Engineer: The target is a Gcp-like domain-containing protein from Metamycoplasma.

Target sequence: MKLFLETSLEDLYLALIDKNNKIVKSIHIPSLVKKTDALFCEINNLFDNTNYSIHNIKAIYVTLGPGSFSGARIGLLFARTIAQVTNVKMFVTYTYELFKKQLQLSKKWENLVLIKANKHSQYKIDFHQDEITTTLIENNNNYHAFDYKQFEAKTVLYLATFKEVKNPMEIELAYLHNPQIGGLK

Starting minibinder: MDEEEYLEKLFKAKEHIIYYLEKGITDPEEIKELLKKNEEIKEFFEEYDDFDTQIKIVILAVKLFVNN

In silico complex, binder last:
């Protein structure tokens, strides 16, 4: 079994995925700002009324941003903790890789994705000429939303964008600026 | 800030969390209050402004495996 977490955007999305890359169960909470308590409530709900538990999980998939800094930190810390206490394999990708795959699968390719960071800022991701450039710009409330239904319809193609992490302590979140992590008082 | 150093401090609490869970203390808020009194851990709550929030994620993740 695979556990999939997308917490780096505006939403909370969790999925339990079988060995054939089919969605067994998923939970999607739109526009969730405070993700800590919701994450663990919904993780438990994900296993409820299934024949599976966390001990059936062999891999965890998590996004590194760019997007919501606090959301990305929560997902990554959860995945790191599990990888530290178990033999669960950890896989990571960037949010823009998921958007890129979604654009490739839609019949409306764009060279540009805008990903909300906070109320003041958004990431401008440019896919020009097989290069990905990321800049931080002022938030104009015109940013892309990820289509989780398409993810569920084409799951294996999205999972192919992820890379295995051998050392969970060596993973860094995607930022253009140096946000405060564990700030000193 | 050195993220690796901060993560090492977060994970230093992991064995204490396992110990509390094995003793039957399962409420995450109660475990956090015990960590705030623990001589090895308590100063991290004062040293880092987000330690309280982040340690909650560690507690909940460890609890998920110990209770299953």

Analyst: All structures and binding outcomes here are computed predictions, not measurements.

Engineer: Is E8I, in the binder's first helix, harmful or helpful?

Analyst: Neither, according to the prediction. Glutamate and isoleucine both only graze target Met169, so the added hydrophobic surface seems to find little use. The starting sequence remains the working design.

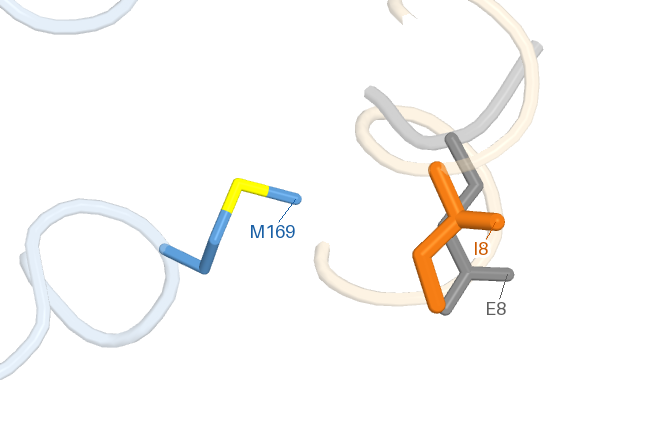
E8I beside target Met169, with the old side chain gray, the new one orange and the target blue. Each close-up shows one of several predicted models, with close polar atoms joined by dashes; the text counts only contacts that most of the models share.

Engineer: True or false: E15D+K56H strengthens binding.

Analyst: True, predicted binding improves, and this becomes the working design. In helix 4, binder Lys56 lies against target Thr36 and pairs with Asp37, whereas histidine only brushes Asp37. Neither acid at binder position 15 makes a lasting contact. The contacts don't explain the gain, and neither substitution can be credited alone.

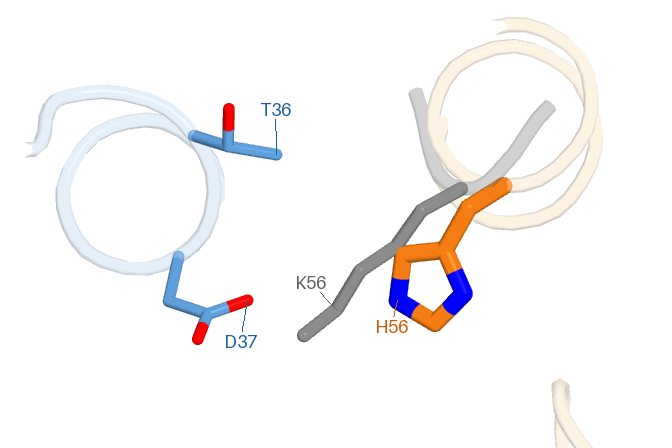
K56H with target Thr36 and Asp37.

Engineer: Would K14T, in helix 1, be expected to raise or lower the working design's binding?

Analyst: Lower it, most likely. Lysine rests on target Val85, while threonine meets Thr81. The binder shifts, gaining a salt bridge from its Asp15 to target Arg80, but its Phe11 leaves target Thr81 and Gln84.

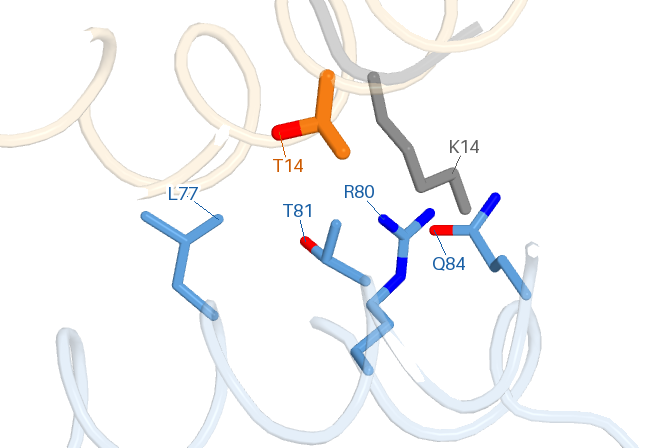
K14T with target Leu77, Arg80, Thr81 and Gln84, the old binder overlaid on the new pose.

Engineer: What is the net effect of K14Q+D50E?

Analyst: A net loss in predicted binding. Binder Gln14 hydrogen-bonds to target Arg80, Thr81 and the Leu77 backbone. Glu50, in a binder loop, keeps the salt bridge to target Arg73 and adds a hydrogen bond to Thr36. The binder shifts again, and the new polar bonds may not repay the disturbed packing of its Leu7 and Phe11.

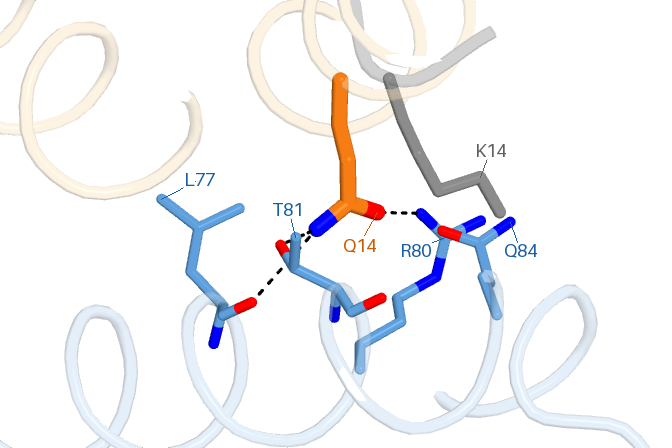
K14Q with target Leu77, Arg80, Thr81 and Gln84, the old binder overlaid on the new pose.

Engineer: Verdict on L10M, in helix 1?

Analyst: Detrimental, as modelled. Leucine's light touch on target Leu77 disappears with methionine, and neighbouring binder Phe11 loses Leu77 too. Poorer cover of that hydrophobic side chain may be the cost.

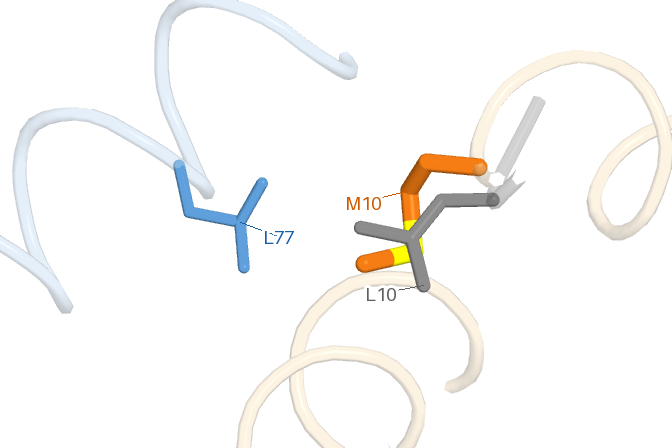
L10M with target Leu77.

Engineer: Is Q54L+A61P, in helix 4, harmful or helpful?

Analyst: Harmful, the prediction suggests. Binder Leu54 meets target Leu77 as glutamine does. Binder Pro61 keeps alanine's contacts with target Phe78 and Thr81 but trades Phe40 for Ile82, and the binder shifts. Proline lacks the backbone hydrogen that helical bonding needs, making it a plausible culprit, though this candidate doesn't isolate it.

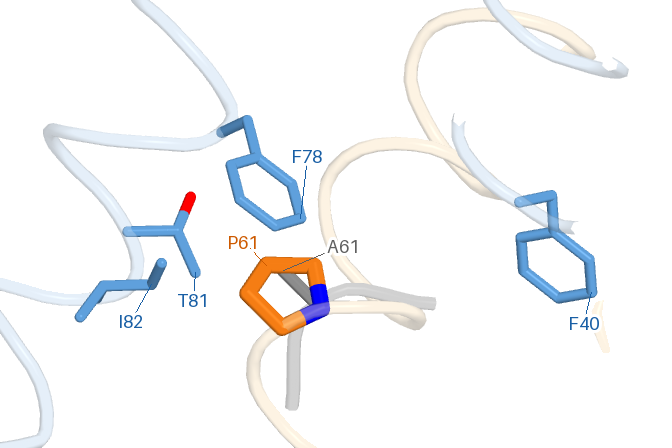
A61P with target Phe40, Phe78, Thr81 and Ile82.

Engineer: True or false: L7D+F11S strengthens binding.

Analyst: False; predicted binding gets far weaker, and the binder cannot be placed reliably. In the working design, Leu7 and Phe11 of helix 1 both contact target Arg80 and Met169, and the ring also reaches Leu77, Thr81 and Gln84. Two small polar side chains presumably dismantle that hydrophobic patch.

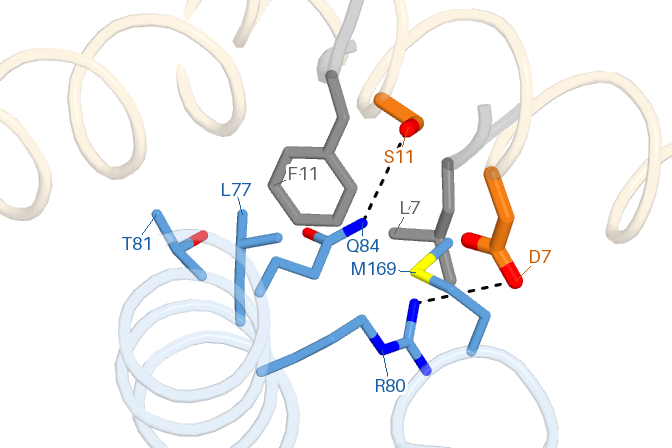
L7D+F11S with target Leu77, Arg80, Thr81, Gln84 and Met169.

Engineer: Should K14G raise or lower binding?

Analyst: Lower it greatly, by the prediction. Lysine's contact with target Val85 goes, glycine only skims Leu77 and Arg80, and the binder sits in a different pose. Glycine's flexibility may unsettle helix 1.

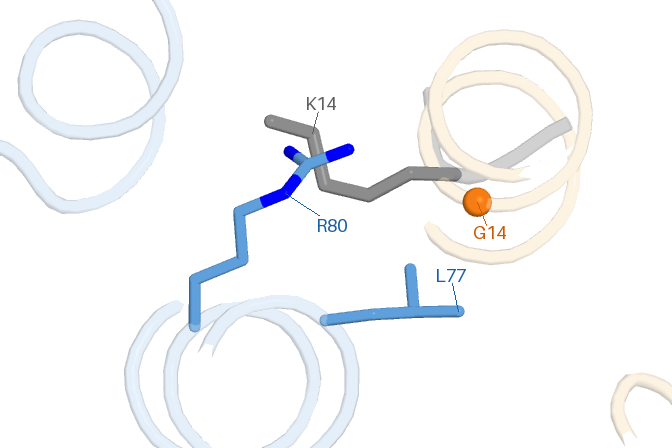
K14G with target Leu77 and Arg80, the old binder overlaid on the new pose.

Engineer: What is the net effect of putting F11Y into the working design?

Analyst: A net loss in computed binding. Tyrosine keeps most of phenylalanine's contacts and hydrogen-bonds to target Thr81, but no longer lies against Arg80. A hydroxyl must shed water to enter an interface, and its new bonds may not cover that cost.

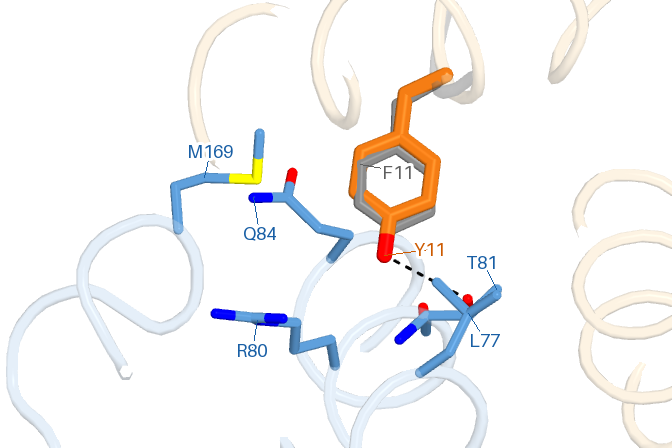
F11Y with target Leu77, Arg80, Thr81, Gln84 and Met169.

Engineer: Verdict on L7I+F11S?

Analyst: Severely detrimental in the prediction, with no dependable placement to show what becomes of the packing around target Arg80 and Met169. Keeping binder position 7 hydrophobic doesn't rescue the candidate, which casts suspicion on the missing ring.

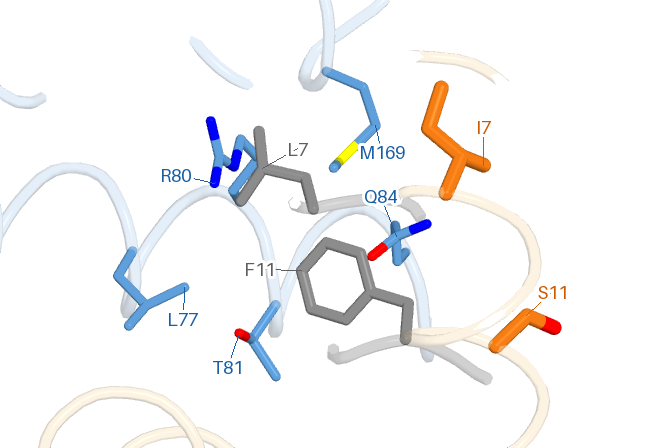
L7I+F11S with target Leu77, Arg80, Thr81, Gln84 and Met169.

Engineer: Is K14A+L60F harmful or helpful?

Analyst: Helpful, as modelled, and both are carried forward. In helix 4, binder Leu60 reaches only target Phe40, whereas phenylalanine spans Phe40, Ile43 and Phe78. Binder Ala14 gives up target Val85 and just grazes Leu77 and Arg80. The binder shifts, bringing its Leu7 to target Leu173, its Phe11 to Leu76 and its Asp15 to Arg80. The larger ring may fill the hydrophobic patch better while alanine preserves the helix, but their shares can't be separated.

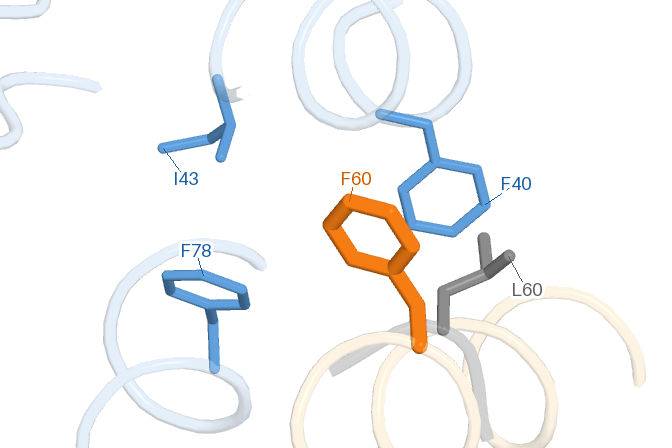
L60F with target Phe40, Ile43 and Phe78.

Engineer: True or false: F11S alone strengthens binding.

Analyst: False; predicted binding falls sharply. Serine hydrogen-bonds to target Arg80 and Gln84, but the ring's packing against Leu76, Leu77 and Arg80 is gone, as is binder Asp15's salt bridge. With the substitution isolated, it appears that these polar bonds cannot replace the ring's bulk.

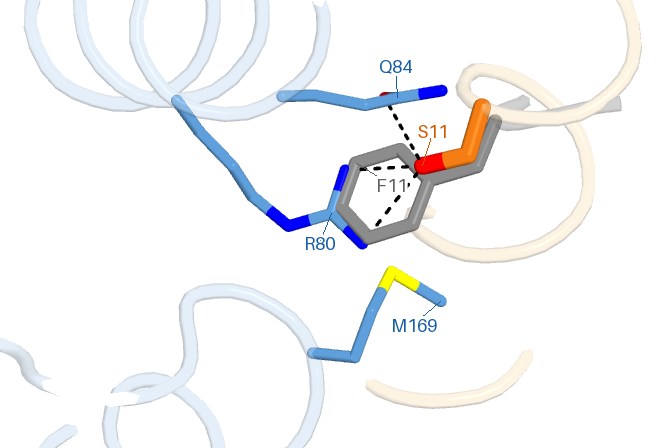
F11S with target Arg80, Gln84 and Met169, the old binder overlaid on the new pose.

Engineer: Would D2Q, near the binder's amino terminus, raise or lower binding?

Analyst: It is expected to lower it greatly. Neither side chain holds on to the target, so direct contacts don't explain this, although binder Leu7, Phe11 and Asp15 lose their recently gained partners. Aspartate often caps the start of a helix, so an indirect effect on helix 1 is possible.

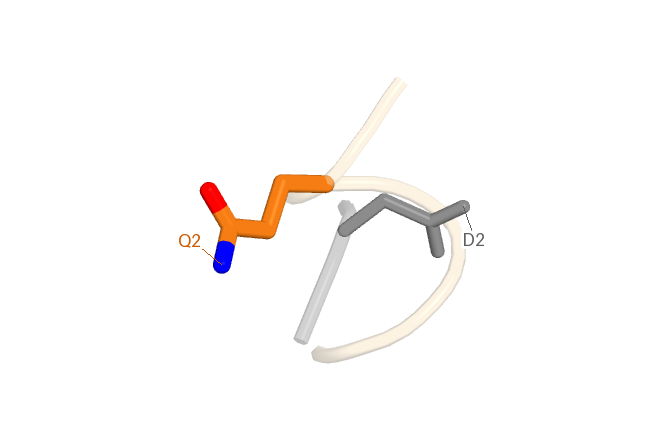
D2Q, the old binder overlaid on the new pose, with no target residue near enough to draw.

Engineer: What is the net effect of V62E+L64F, in helix 4?

Analyst: A large predicted loss, leaving the binder's position uncertain. Binder Val62 ordinarily rests on target Val85, and binder Leu64 on target Ile54. A charge beside a nonpolar surface, an oversized ring, or both could be responsible.

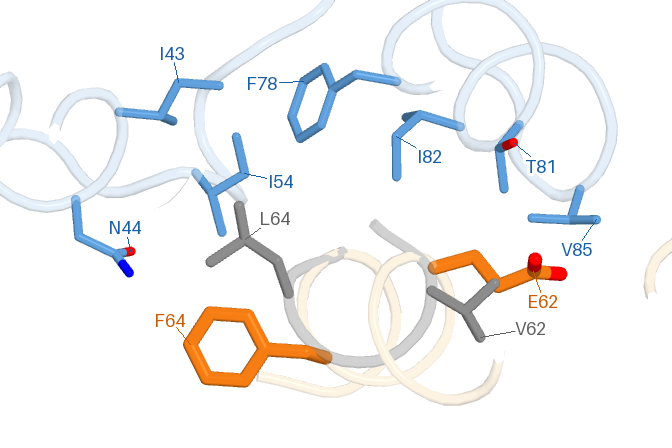
V62E+L64F with target Ile43, Asn44, Ile54, Phe78, Thr81, Ile82 and Val85.

Engineer: Verdict on Q54M?

Analyst: Beneficial in the prediction, so it joins the working design. Both side chains lie against target Leu77, but flexible, nonpolar methionine probably suits leucine better than an amide does. The earlier leucine here came with a proline, so it is no clean comparison. Binder Glu3 also gains target Tyr175, and binder Tyr6 hydrogen-bonds to target Arg73.

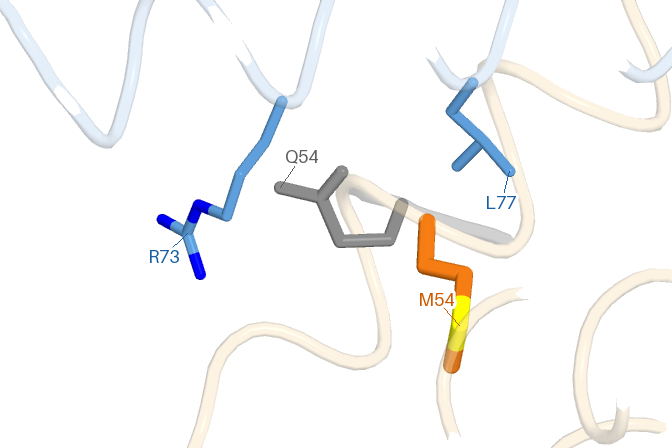
Q54M with target Arg73 and Leu77.

Engineer: Is H56G+F65L harmful or helpful?

Analyst: Very harmful, as computed. Binder His56 now leans on target Phe40, which glycine hardly reaches. Binder Phe65 sits among target Ile54, Ile57, Ile82 and Val88; leucine loses Ile57 and Val88 while picking up His55, Val85 and Thr86. Poorer filling of that pocket or a glycine-loosened helix 4 could explain the result.

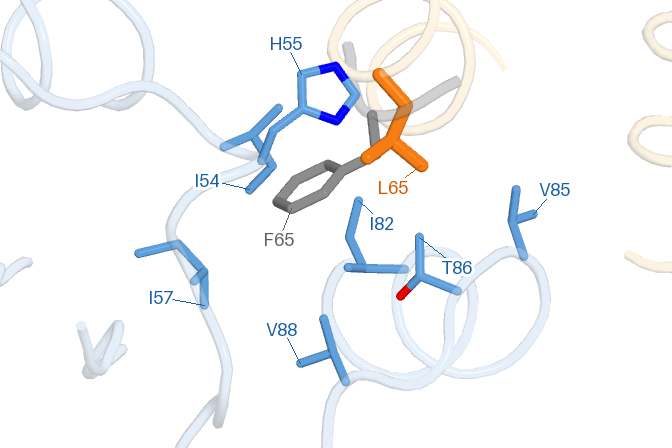
F65L with target Ile54, His55, Ile57, Ile82, Val85, Thr86 and Val88.

Engineer: True or false: D2S+L10S strengthens binding.

Analyst: False; predicted binding is essentially unchanged, and neither is kept. Binder position 2 still has no stable contact, and serine caps helices well, which might explain its contrast with glutamine. At binder position 10, packing against target Leu77 fades to light touches on Arg73 and Leu77. Binder Phe11 gains Leu77, rather than losing it as with L10M, perhaps compensating.

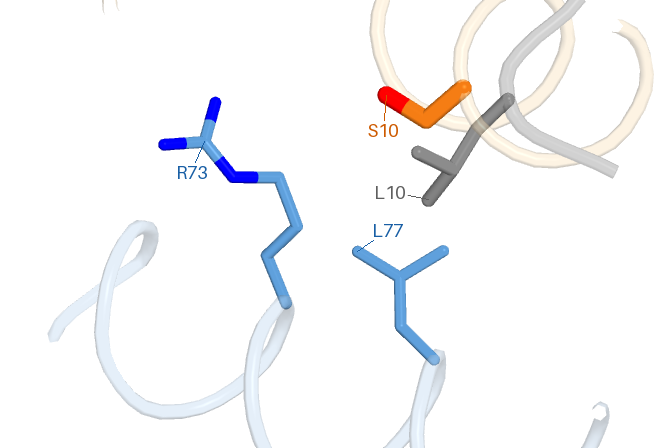
L10S with target Arg73 and Leu77.

Engineer: Would I18K, in helix 1, be expected to raise or lower binding?

Analyst: Lower it, most likely by a lot. Isoleucine covers target Thr81, Gln84 and Val85, while lysine only brushes Val85. Binder Glu3 and Tyr6 lose contacts too, suggesting that a compact hydrophobic side chain here helps seat the whole helix.

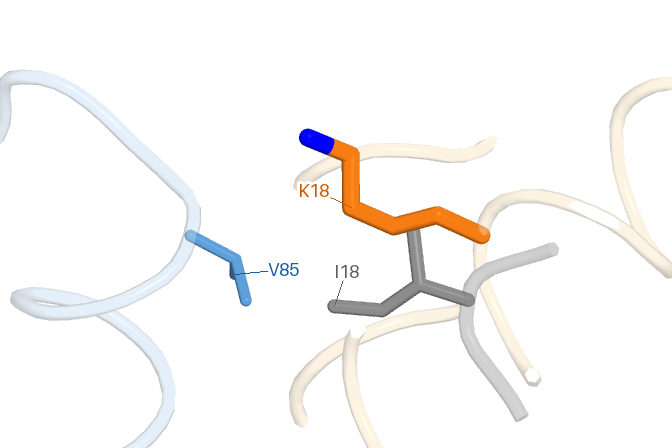
I18K with target Val85, the old binder overlaid on the new pose.

Engineer: Which design comes out best overall?

Analyst: The one carrying K14A+E15D+Q54M+K56H+L60F. It is predicted to bind far better than the start, with a confidently modelled interface.

Final sequence: MDEEEYLEKLFKAADHIIYYLEKGITDPEEIKELLKKNEEIKEFFEEYDDFDTMIHIVIFAVKLFVNN

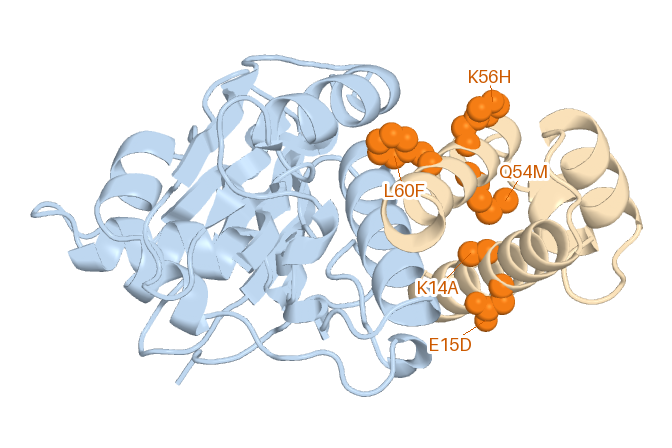
The final complex, with the target pale blue, the binder pale orange and side chains that differ from the start as orange spheres.

Engineer: What does this target want from a binder?

Analyst: The predictions favor two helices with well-fitted hydrophobic faces. On binder helix 1, position 11 prefers phenylalanine, which ends up against target Leu76, Arg80, Pro168, Met169 and Ile171. Binder Leu7 and Ile18 extend that face, with small, helix-friendly Ala14 between the ring and Ile18.

On helix 4, they favor methionine at 54 against target Leu77. The best design also puts its Ile57, Phe60 and Ala61 around target Phe78, and its Leu64 and Phe65 around target Ile54, though none of these is tested alone. Binder Asp15 and Asp50 supply negative charges for target Arg80 and Arg73, respectively.

The predictions disfavor serine or tyrosine at binder position 11, lysine at 18, methionine at 10, glycine or threonine at 14, and glutamine at 2, even though that position lies off the interface. Paired substitutions also caution against proline, glycine or a new charge on helix 4's contact face. Extra hydrogen bonds are a poor predicted trade wherever they cost hydrophobic packing.